Side-chain changes in a minibinder against the methyltransferase RsmD

The site considered here, on the 16S rRNA (guanine(966)-N(2))-methyltransferase RsmD from Thermoflavifilum, poses a problem of mixed chemistry. Aromatic and aliphatic side chains lie close to charges of both signs, so a binder has to cover nonpolar surface while accommodating the polar groups around it.

The target sequence is: MRIISGSWKGRKFSPPAGFRSRPTSDRAKEGLFNILQHRLDLSGMEALDLFAGTGSVGYELASRGAQRVVMVDHHRKVVQFIQQQIRQWGMTTCEAIQADAWYFIKHTPEKFDLIFADPPYEMEDVRLLPDTILQHGLLKKDGWLVLEHIAQIHFDHHPHLMFSRRYGKTMFSFFRDQPQSSSEPLSAPNS

The starting design, a helical minibinder of 64 residues, is: DEILRRLRRYLRFLRDSAEARRRVRRRGESRAERDEFERFMRARERNEREQFLWNVARALERRR

Computed backbone of the complex, before any changes:
């Protein structure tokens, strides 16, 4: 696994054997960041990687100029791995936190410009994540939530969904908290 | 400068933590919920302090 672009481009990392996390493909990560860089200015952002795993997305955010990247994972060895990596590379904008993700959402005092969530595929509550994150107010104004999930999960009727993009077996769904700006009542085309 | 930027962020975290504690008290949560929240916040404050100190030390090294 490697960092694709930015100040730490080309840095490689290999988590210890026994990590349960499935590695995010470089192709899916490249596709995700092509979208993010075309739509957002990652430079200066405060970001959250809520199910950090190996830290791949979190490292990429930092490498591409995010000024703060908080990486959360419940597994102690995962967090220790991330902490060692960010210290070795001198990624002073990164921070690794051991916490349960649902508990972090409920209790963190912080708000973010970008939240990335890649929960385990086995998690039955994945469909609840967007509403839970939005309801606890973790997004700053104009902030984006990106959920990585299996393509069999659908958010087509979710009022905060902006769009989804598929990369093989993986899908990214993009959410915002802010409603569409409209000074006039919507006409019949909304149905 | 970088050290001032990091100090401002750390102070913001402390302020936001104090506000979060006040919100928990106003909600009237159970003793178990308050204890769980306090353990979380103490761990976060320790981590943020360590991160701040590490960042300042590195910034001072680069100034040399």
């Amino acid at each position: 696994m490697r960092i694709i672009s930015g100040s730490w481009k080309g840095r490689k990392f290999s988590p210890p054997a026994g990590f349960r996390s499935r590695p995010t493909s470089d192709r899916a990560k490249e596709g995700l960041f092509n979208i993010l860089q075309h739509r957002l200015d990652l430079s200066g952002m405060e970001a959250l990687d809520l199910f950090a795993g190996t830290g791949s997305v979190g490292y990429e955010l930092a490498s591409r100029g995010a000024q703060r990247v908080v990486m959360v994972d419940h597994h102690r060895k995962v967090v220790q791995f991330i902490q060692q990596q960010i210290r070795q590379w001198g990624m002073t904008t990164c921070e690794a936190i051991q916490a349960d993700a649902w508990y972090f959402i409920k209790h963190t005092p912080e708000k973010f410009d970008l939240i990335f969530a890649d929960p385990p595929y086995e998690m039955e509550d994945v469909r609840l994540l967007p509403d839970t994150i939005l309801q606890h107010g973790l997004l700053k104004k104009d902030g984006w939530l990106v959920l990585e999930h299996i393509a069999q999960i659908h958010f087509d009727h979710h009022p905060h969904l902006m769009f989804s993009r598929r990369y093989g077996k993986t899908m990214f769904s993009f959410f915002r908290d802010q409603p569409q700006s409209s000074s006039e009542p919507l006409s019949a085309p909304n149905s | 400068d970088e050290i001032l930027r990091r100090l401002r962020r750390y102070l913001r975290f402390l302020r936001d933590s104090a506000e979060a504690r006040r919100r928990v008290r106003r909600r009237g949560e159970s003793r178990a919920e308050r204890d769980e929240f306090e353990r979380f916040m103490r761990a976060r404050e320790r981590n943020e302090r360590e991160q701040f100190l590490w960042n300042v030390a590195r910034a001072l090294e680069r100034r040399r």

All structures and effects on binding described here come from computation, and none from experiment. Each mutant is made from and compared with the working design, meaning the best one so far, which at first is the starting design.

The first mutant changes binder Glu2 to Lys and Phe37 to Glu. Glu2 only grazes target Thr92, while Phe37 rests against target His107 and hydrogen bonds through its backbone to Tyr103. The mutant ranks far worse, and no reliable pose emerges. Placing a charge where a ring covered His107 is a plausible cause, though the two changes are not separated.

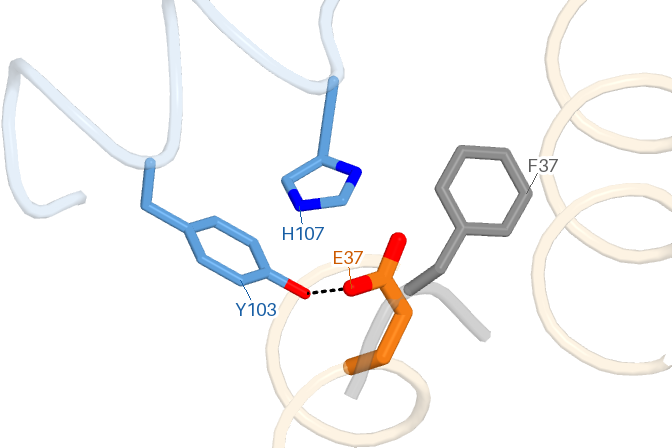
Phe37 to Glu is shown near target Tyr103 and His107, with the old side chain gray, the new one orange and target residues blue. These views use one predicted model apiece and draw its polar contacts as dashes; the text follows the consensus of the predictions, so the two can differ.

On the binder's first helix, Arg9 to Phe is paired with Phe13 to Gln. Arg9 forms a salt bridge with target Glu46, hydrogen bonds to Gln67 and lies against Arg68; Phe13 covers target Pro109 and Glu110. The pair is predicted to destabilize the complex severely. The binder cannot be placed with confidence, perhaps because a polar patch now faces a nonpolar ring while the proline loses its aromatic partner.

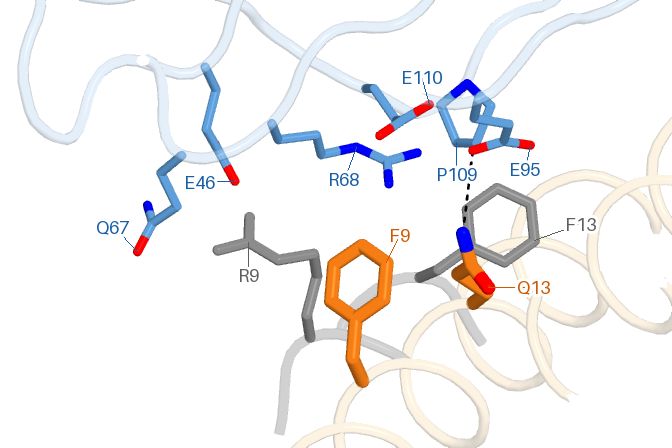
Arg9 to Phe and Phe13 to Gln appear with target Glu46, Gln67, Arg68, Pro109 and Glu110.

On the second helix, Glu36 to Tyr accompanies Phe40 to Tyr. Both original residues touch target Tyr103, and Phe40 also meets Phe104, His107 and Thr108. By the score, this mutant is far inferior. It has no dependable pose; a poorly accommodated hydroxyl at position 40 or added bulk at 36 could be responsible.

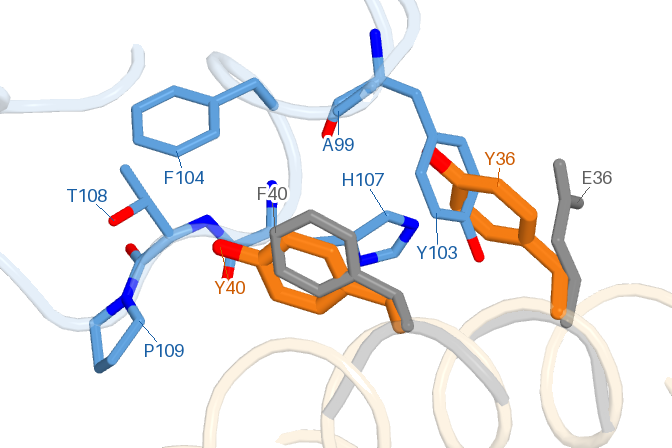
Glu36 to Tyr and Phe40 to Tyr are overlaid on the earlier pose, near target Tyr103, Phe104 and His107.

Another mutant combines Glu36 to Pro with Arg62 to Glu. The backbone of binder Glu36 hydrogen bonds to target Tyr103, whereas Arg62 has no lasting contact. The modelled interaction gets much weaker, and the binding geometry is unresolved. Proline lacks the amide hydrogen that a helix uses, so distortion near Tyr103 is a reasonable but unproven explanation.

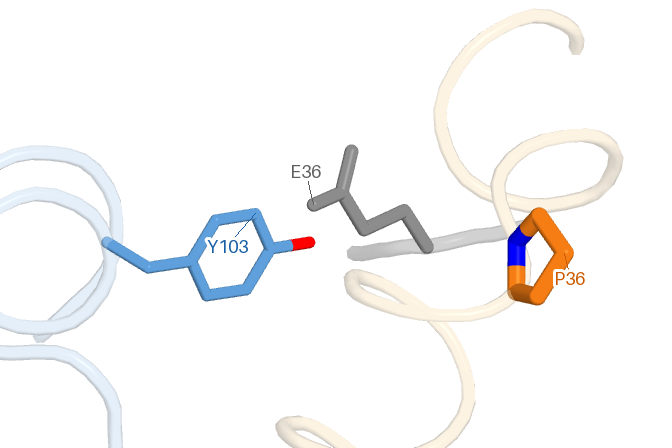
Glu36 to Pro is overlaid on the earlier pose beside target Tyr103.

Arg9 to Glu and Arg12 to Gln alter two binder residues that each form a salt bridge with target Glu46. This mutant ranks worse. Glu9 still hydrogen bonds to target Gln67, but Gln12 makes no persistent contact and both bridges are gone, suggesting that positive charge opposite Glu46 is useful.

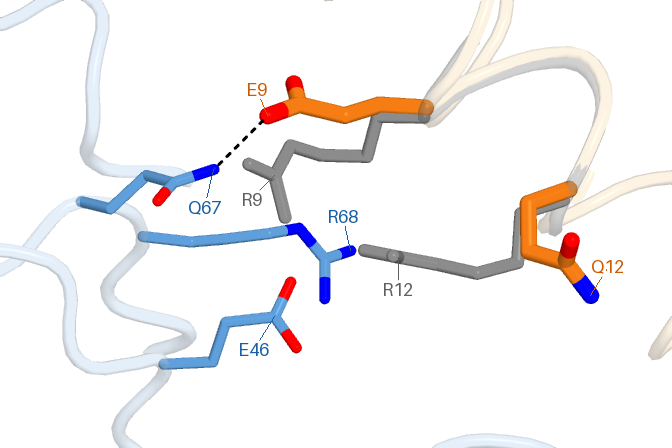
Arg9 to Glu and Arg12 to Gln are drawn with target Glu46, Gln67 and Arg68.

Next, Glu36 to Phe comes with Gln51 to Lys. Binder Glu36 lies on target Tyr103, and Gln51 touches target Glu95 while hydrogen bonding to the backbone of Cys94. A large destabilization of the complex is predicted. Without a trustworthy pose, the contacts cannot explain it. Every mutant so far that replaces Glu36 fares badly, but each carries a second change.

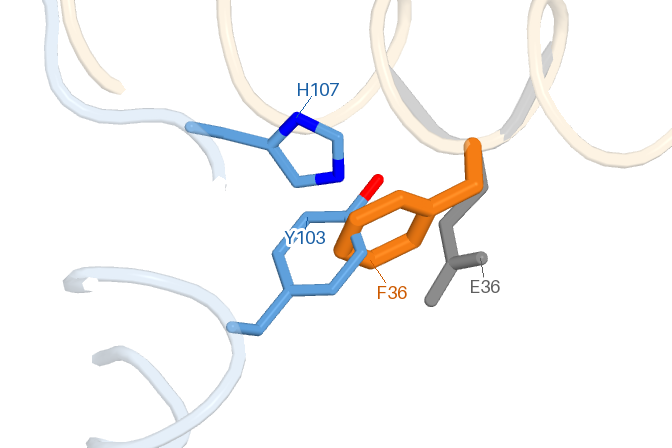
Glu36 to Phe is overlaid on the earlier pose near target Tyr103 and His107.

Asp16 to Gln changes a first-helix residue that sits against target Pro109. The modelled interaction gets stronger, and Gln16 enters the working design. It touches the same proline, so no new contact accounts for the gain; a neutral amide may suit the nonpolar ring better than a carboxylate does.

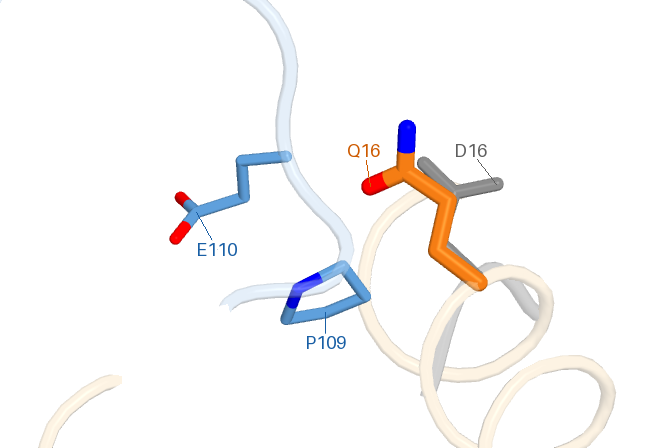
Asp16 to Gln is shown with target Pro109 and Glu110.

One helical turn along, Ala20 to Lys replaces a methyl group that just brushes target Pro109. The mutant is superior by the score and becomes the working design. Lys20 hydrogen bonds to the backbone of target Lys106 and lies along His107, so its length probably extends the interface to groups that alanine cannot reach.

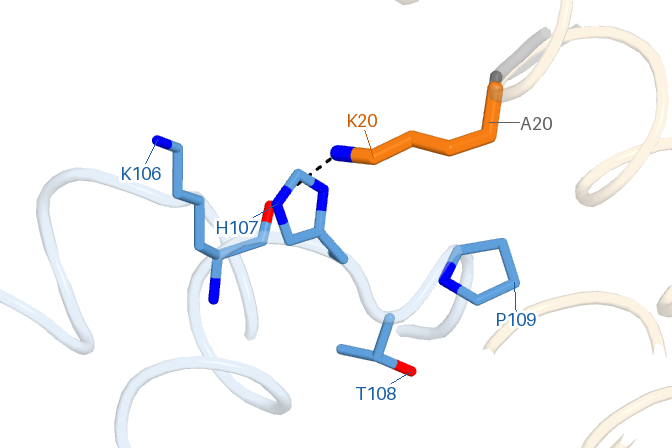
Ala20 to Lys appears with target Lys106, His107, Thr108 and Pro109.

Trp54 to Asn alters a second-helix residue that spreads over target Arg87, Gly90, Met91 and Thr92. The result ranks far worse. Asn54 holds no steady contact, binder Asn55 loses its hydrogen bond and packing with target Thr92, and binder Arg27 approaches the like charge of target Lys106. The broad indole ring seems to hold this end of the helix against the target loop.

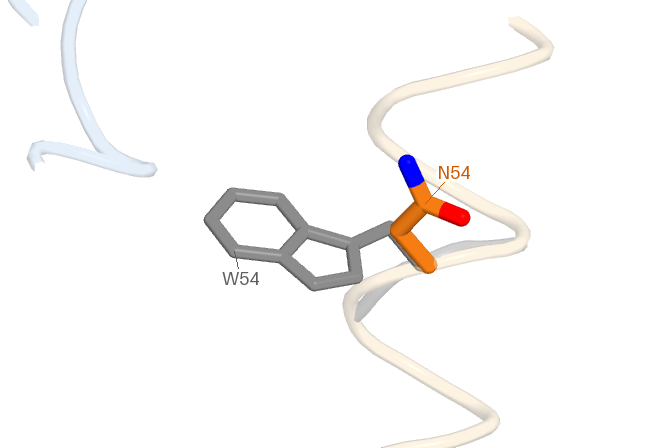
Trp54 to Asn is shown with the old binder laid onto the new pose and no target residues drawn.

Arg34 to Leu, also on the second helix, concerns a residue with no regular partner on the target. The ranking is essentially unchanged, and the working design keeps arginine. Leucine finds no partner either, as expected for a position outside the interface.

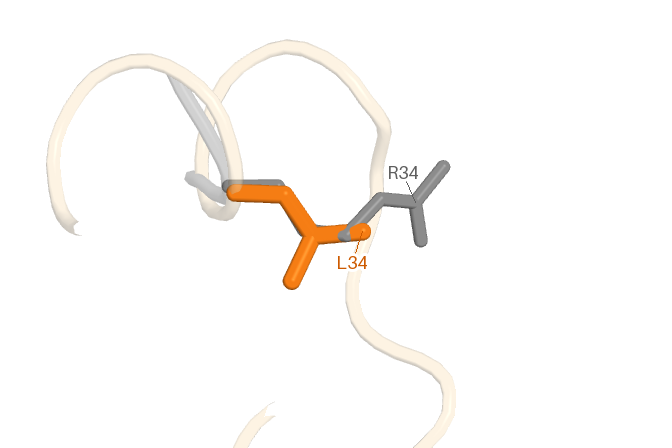
Arg34 to Leu is shown with no target residue near enough to draw.

Phe40 to Val replaces the binder ring that sits among target Tyr103, Phe104, His107 and Thr108. This change is predicted to destabilize the complex greatly, and no convincing pose remains. Here the loss belongs to position 40 alone. Valine is probably too short to fill the space, and it is also less suited to a helix.

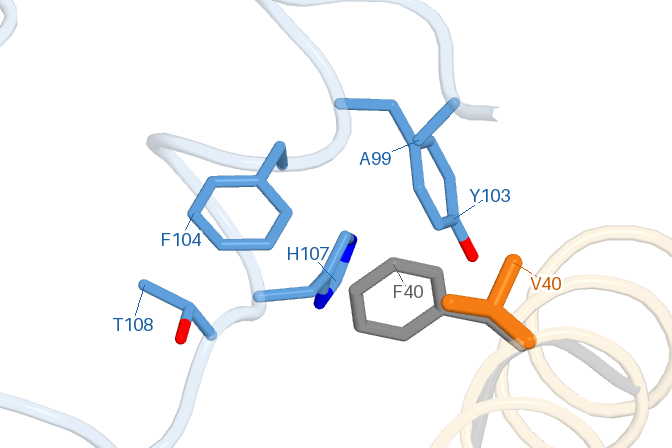
Phe40 to Val is overlaid on the earlier pose among target Ala99, Tyr103, Phe104, His107 and Thr108.

Glu48 to Val changes a binder residue that forms a salt bridge with target Arg68 but also lies near the acidic Glu95 and Glu110. The modelled interaction gets weaker. Val48 scarcely reaches Arg68 and Glu95, and binder Arg9 loses contact with Arg68. The bridge may matter in this setting because binder Arg44 puts additional positive charge beside Arg68.

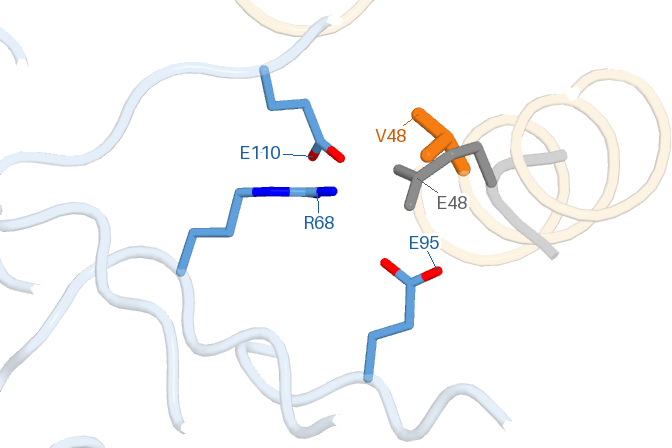
Glu48 to Val is drawn with target Arg68, Glu95 and Glu110.

Arg44 to Tyr is then combined with Glu48 to Thr. Binder Arg44 touches target Ile97, hydrogen bonds to Thr108 and pairs with Glu110, close to the like charge of Arg68, which is the partner of binder Glu48. The mutant ranks better, and both changes are carried forward. Tyr44 lies against target Ile97, Phe104, Thr108 and Pro109 and hydrogen bonds to Thr108 and Glu110. Thr48 hydrogen bonds to target Glu95, and binder Asn47 gains contacts with Glu95 and Ala96. Together, the changes appear to trade crowded charges for broader packing and hydrogen bonds from neutral side chains.

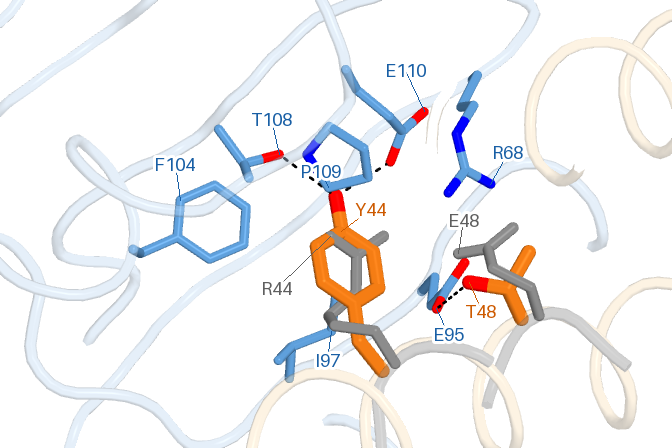
Arg44 to Tyr and Glu48 to Thr appear with target Arg68, Glu95, Ile97, Phe104, Thr108, Pro109 and Glu110.

Arg6 to Glu reverses the charge of a first-helix residue that hydrogen bonds to target Thr92. By the score the mutant is about equal, and it is not adopted. Glu6 only skims Thr92 while other contacts shift, which suggests that the hydrogen bond contributes little or is readily offset.

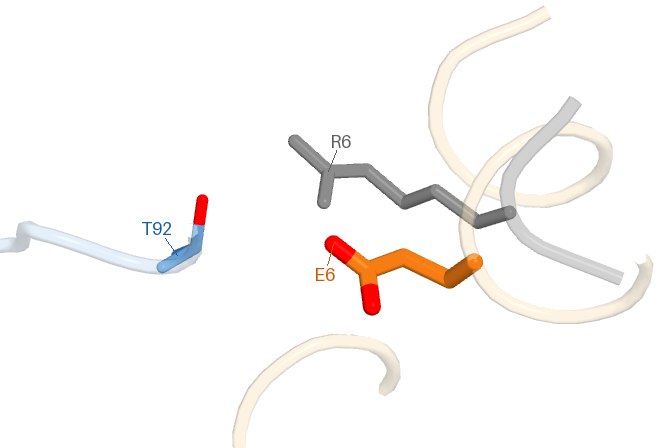
Arg6 to Glu is shown beside target Thr92.

Arg6 to His and Thr48 to Val change binder residues that hydrogen bond to target Thr92 and Glu95, respectively. The modelled interaction stays about as strong, leaving the working design as it is. His6 rests on Thr92, Val48 makes only glancing contacts, and binder Asn47 releases Glu95. New packing by binder Gln51 and Arg58 may compensate. Valine's earlier cost at position 48 may thus reflect the loss of glutamate while Arg44 is present.

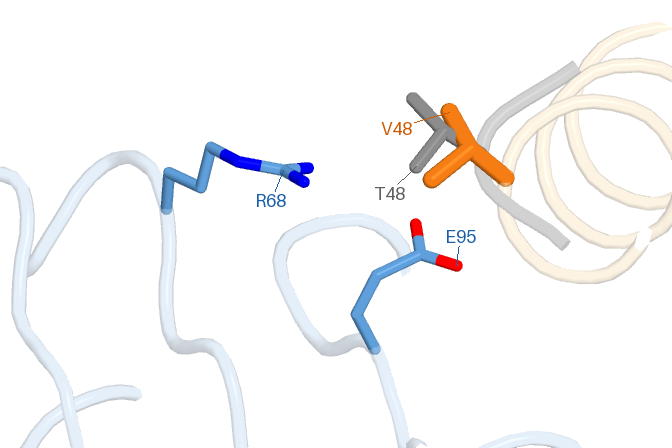
Thr48 to Val is drawn with target Arg68 and Glu95.

Asn47 to Val is paired with Asn55 to Ser. Binder Asn47 hydrogen bonds to target Gln83, Glu95 and the backbone of Ala96, and binder Asn55 to the backbone of Thr92. The pair is predicted to stabilize the complex and joins the working design. Val47 and binder Gln51 now press against Glu95, while Ser55 hardly reaches Thr92. With hydrogen bonds lost, the contacts do not readily explain the gain; a lower cost of stripping water from polar groups is one possibility.

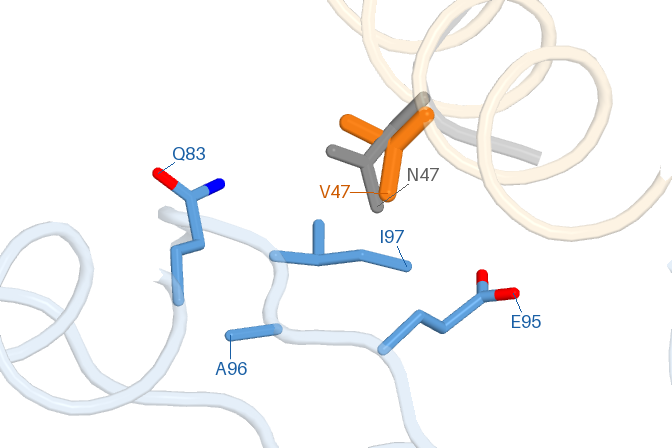
Asn47 to Val appears with target Gln83, Glu95, Ala96 and Ile97.

Arg5 to Val changes a first-helix residue in marginal contact with target Gln67. The mutant ranks about the same and is not kept. Val5 has no sustained contact, consistent with a peripheral position.

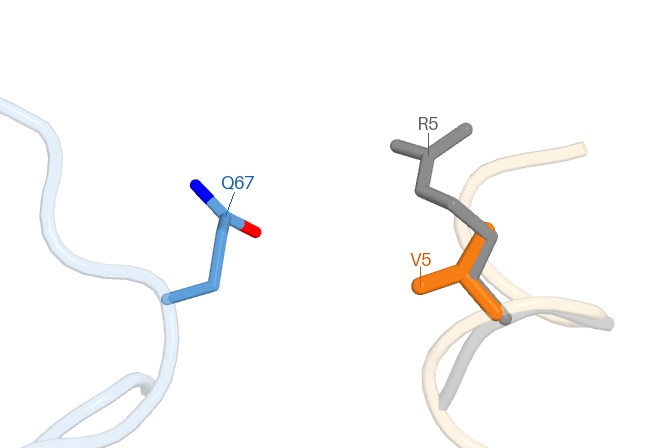
Arg5 to Val is shown near target Gln67.

The best design overall carries Asp16 to Gln, Ala20 to Lys, Arg44 to Tyr, Asn47 to Val, Glu48 to Thr and Asn55 to Ser. It ranks far better than the starting design, and its interface is predicted with confidence.

Its sequence is: DEILRRLRRYLRFLRQSAEKRRRVRRRGESRAERDEFERFMRAYERVTREQFLWSVARALERRR

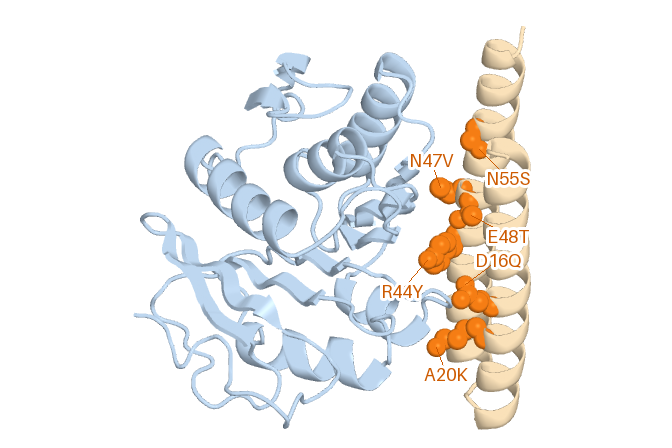
The final complex shows the target in pale blue and the binder in pale orange, with side chains that differ from the start as orange spheres.

For this target, the predictions favor an interface carried by aromatic residues along the binder's second helix. Single changes support Phe40, against target Tyr103, Phe104 and His107, and Trp54, over target Arg87 and the loop from Gly90 to Thr92. Between them, Tyr44 supplies both packing and hydrogen bonds, although its benefit is seen only together with Thr48. Small neutral residues suit the stretch facing target Glu95, with Val47 likewise favored only as a pair with Ser55.

On the first helix, the predictions favor arginines at positions 9 and 12 opposite target Glu46, a neutral glutamine at 16 beside Pro109, and a long lysine at 20 reaching Lys106 and His107. Binder positions 5, 6 and 34 tolerate the replacements tried. Binder Phe13, Glu36, Phe37 and Gln51 are prudent to retain, though the evidence comes only from double changes. The predictions argue against shrinking the rings at 40 or 54, removing both positive charges facing target Glu46, and replacing Glu48 with valine while position 44 is still arginine.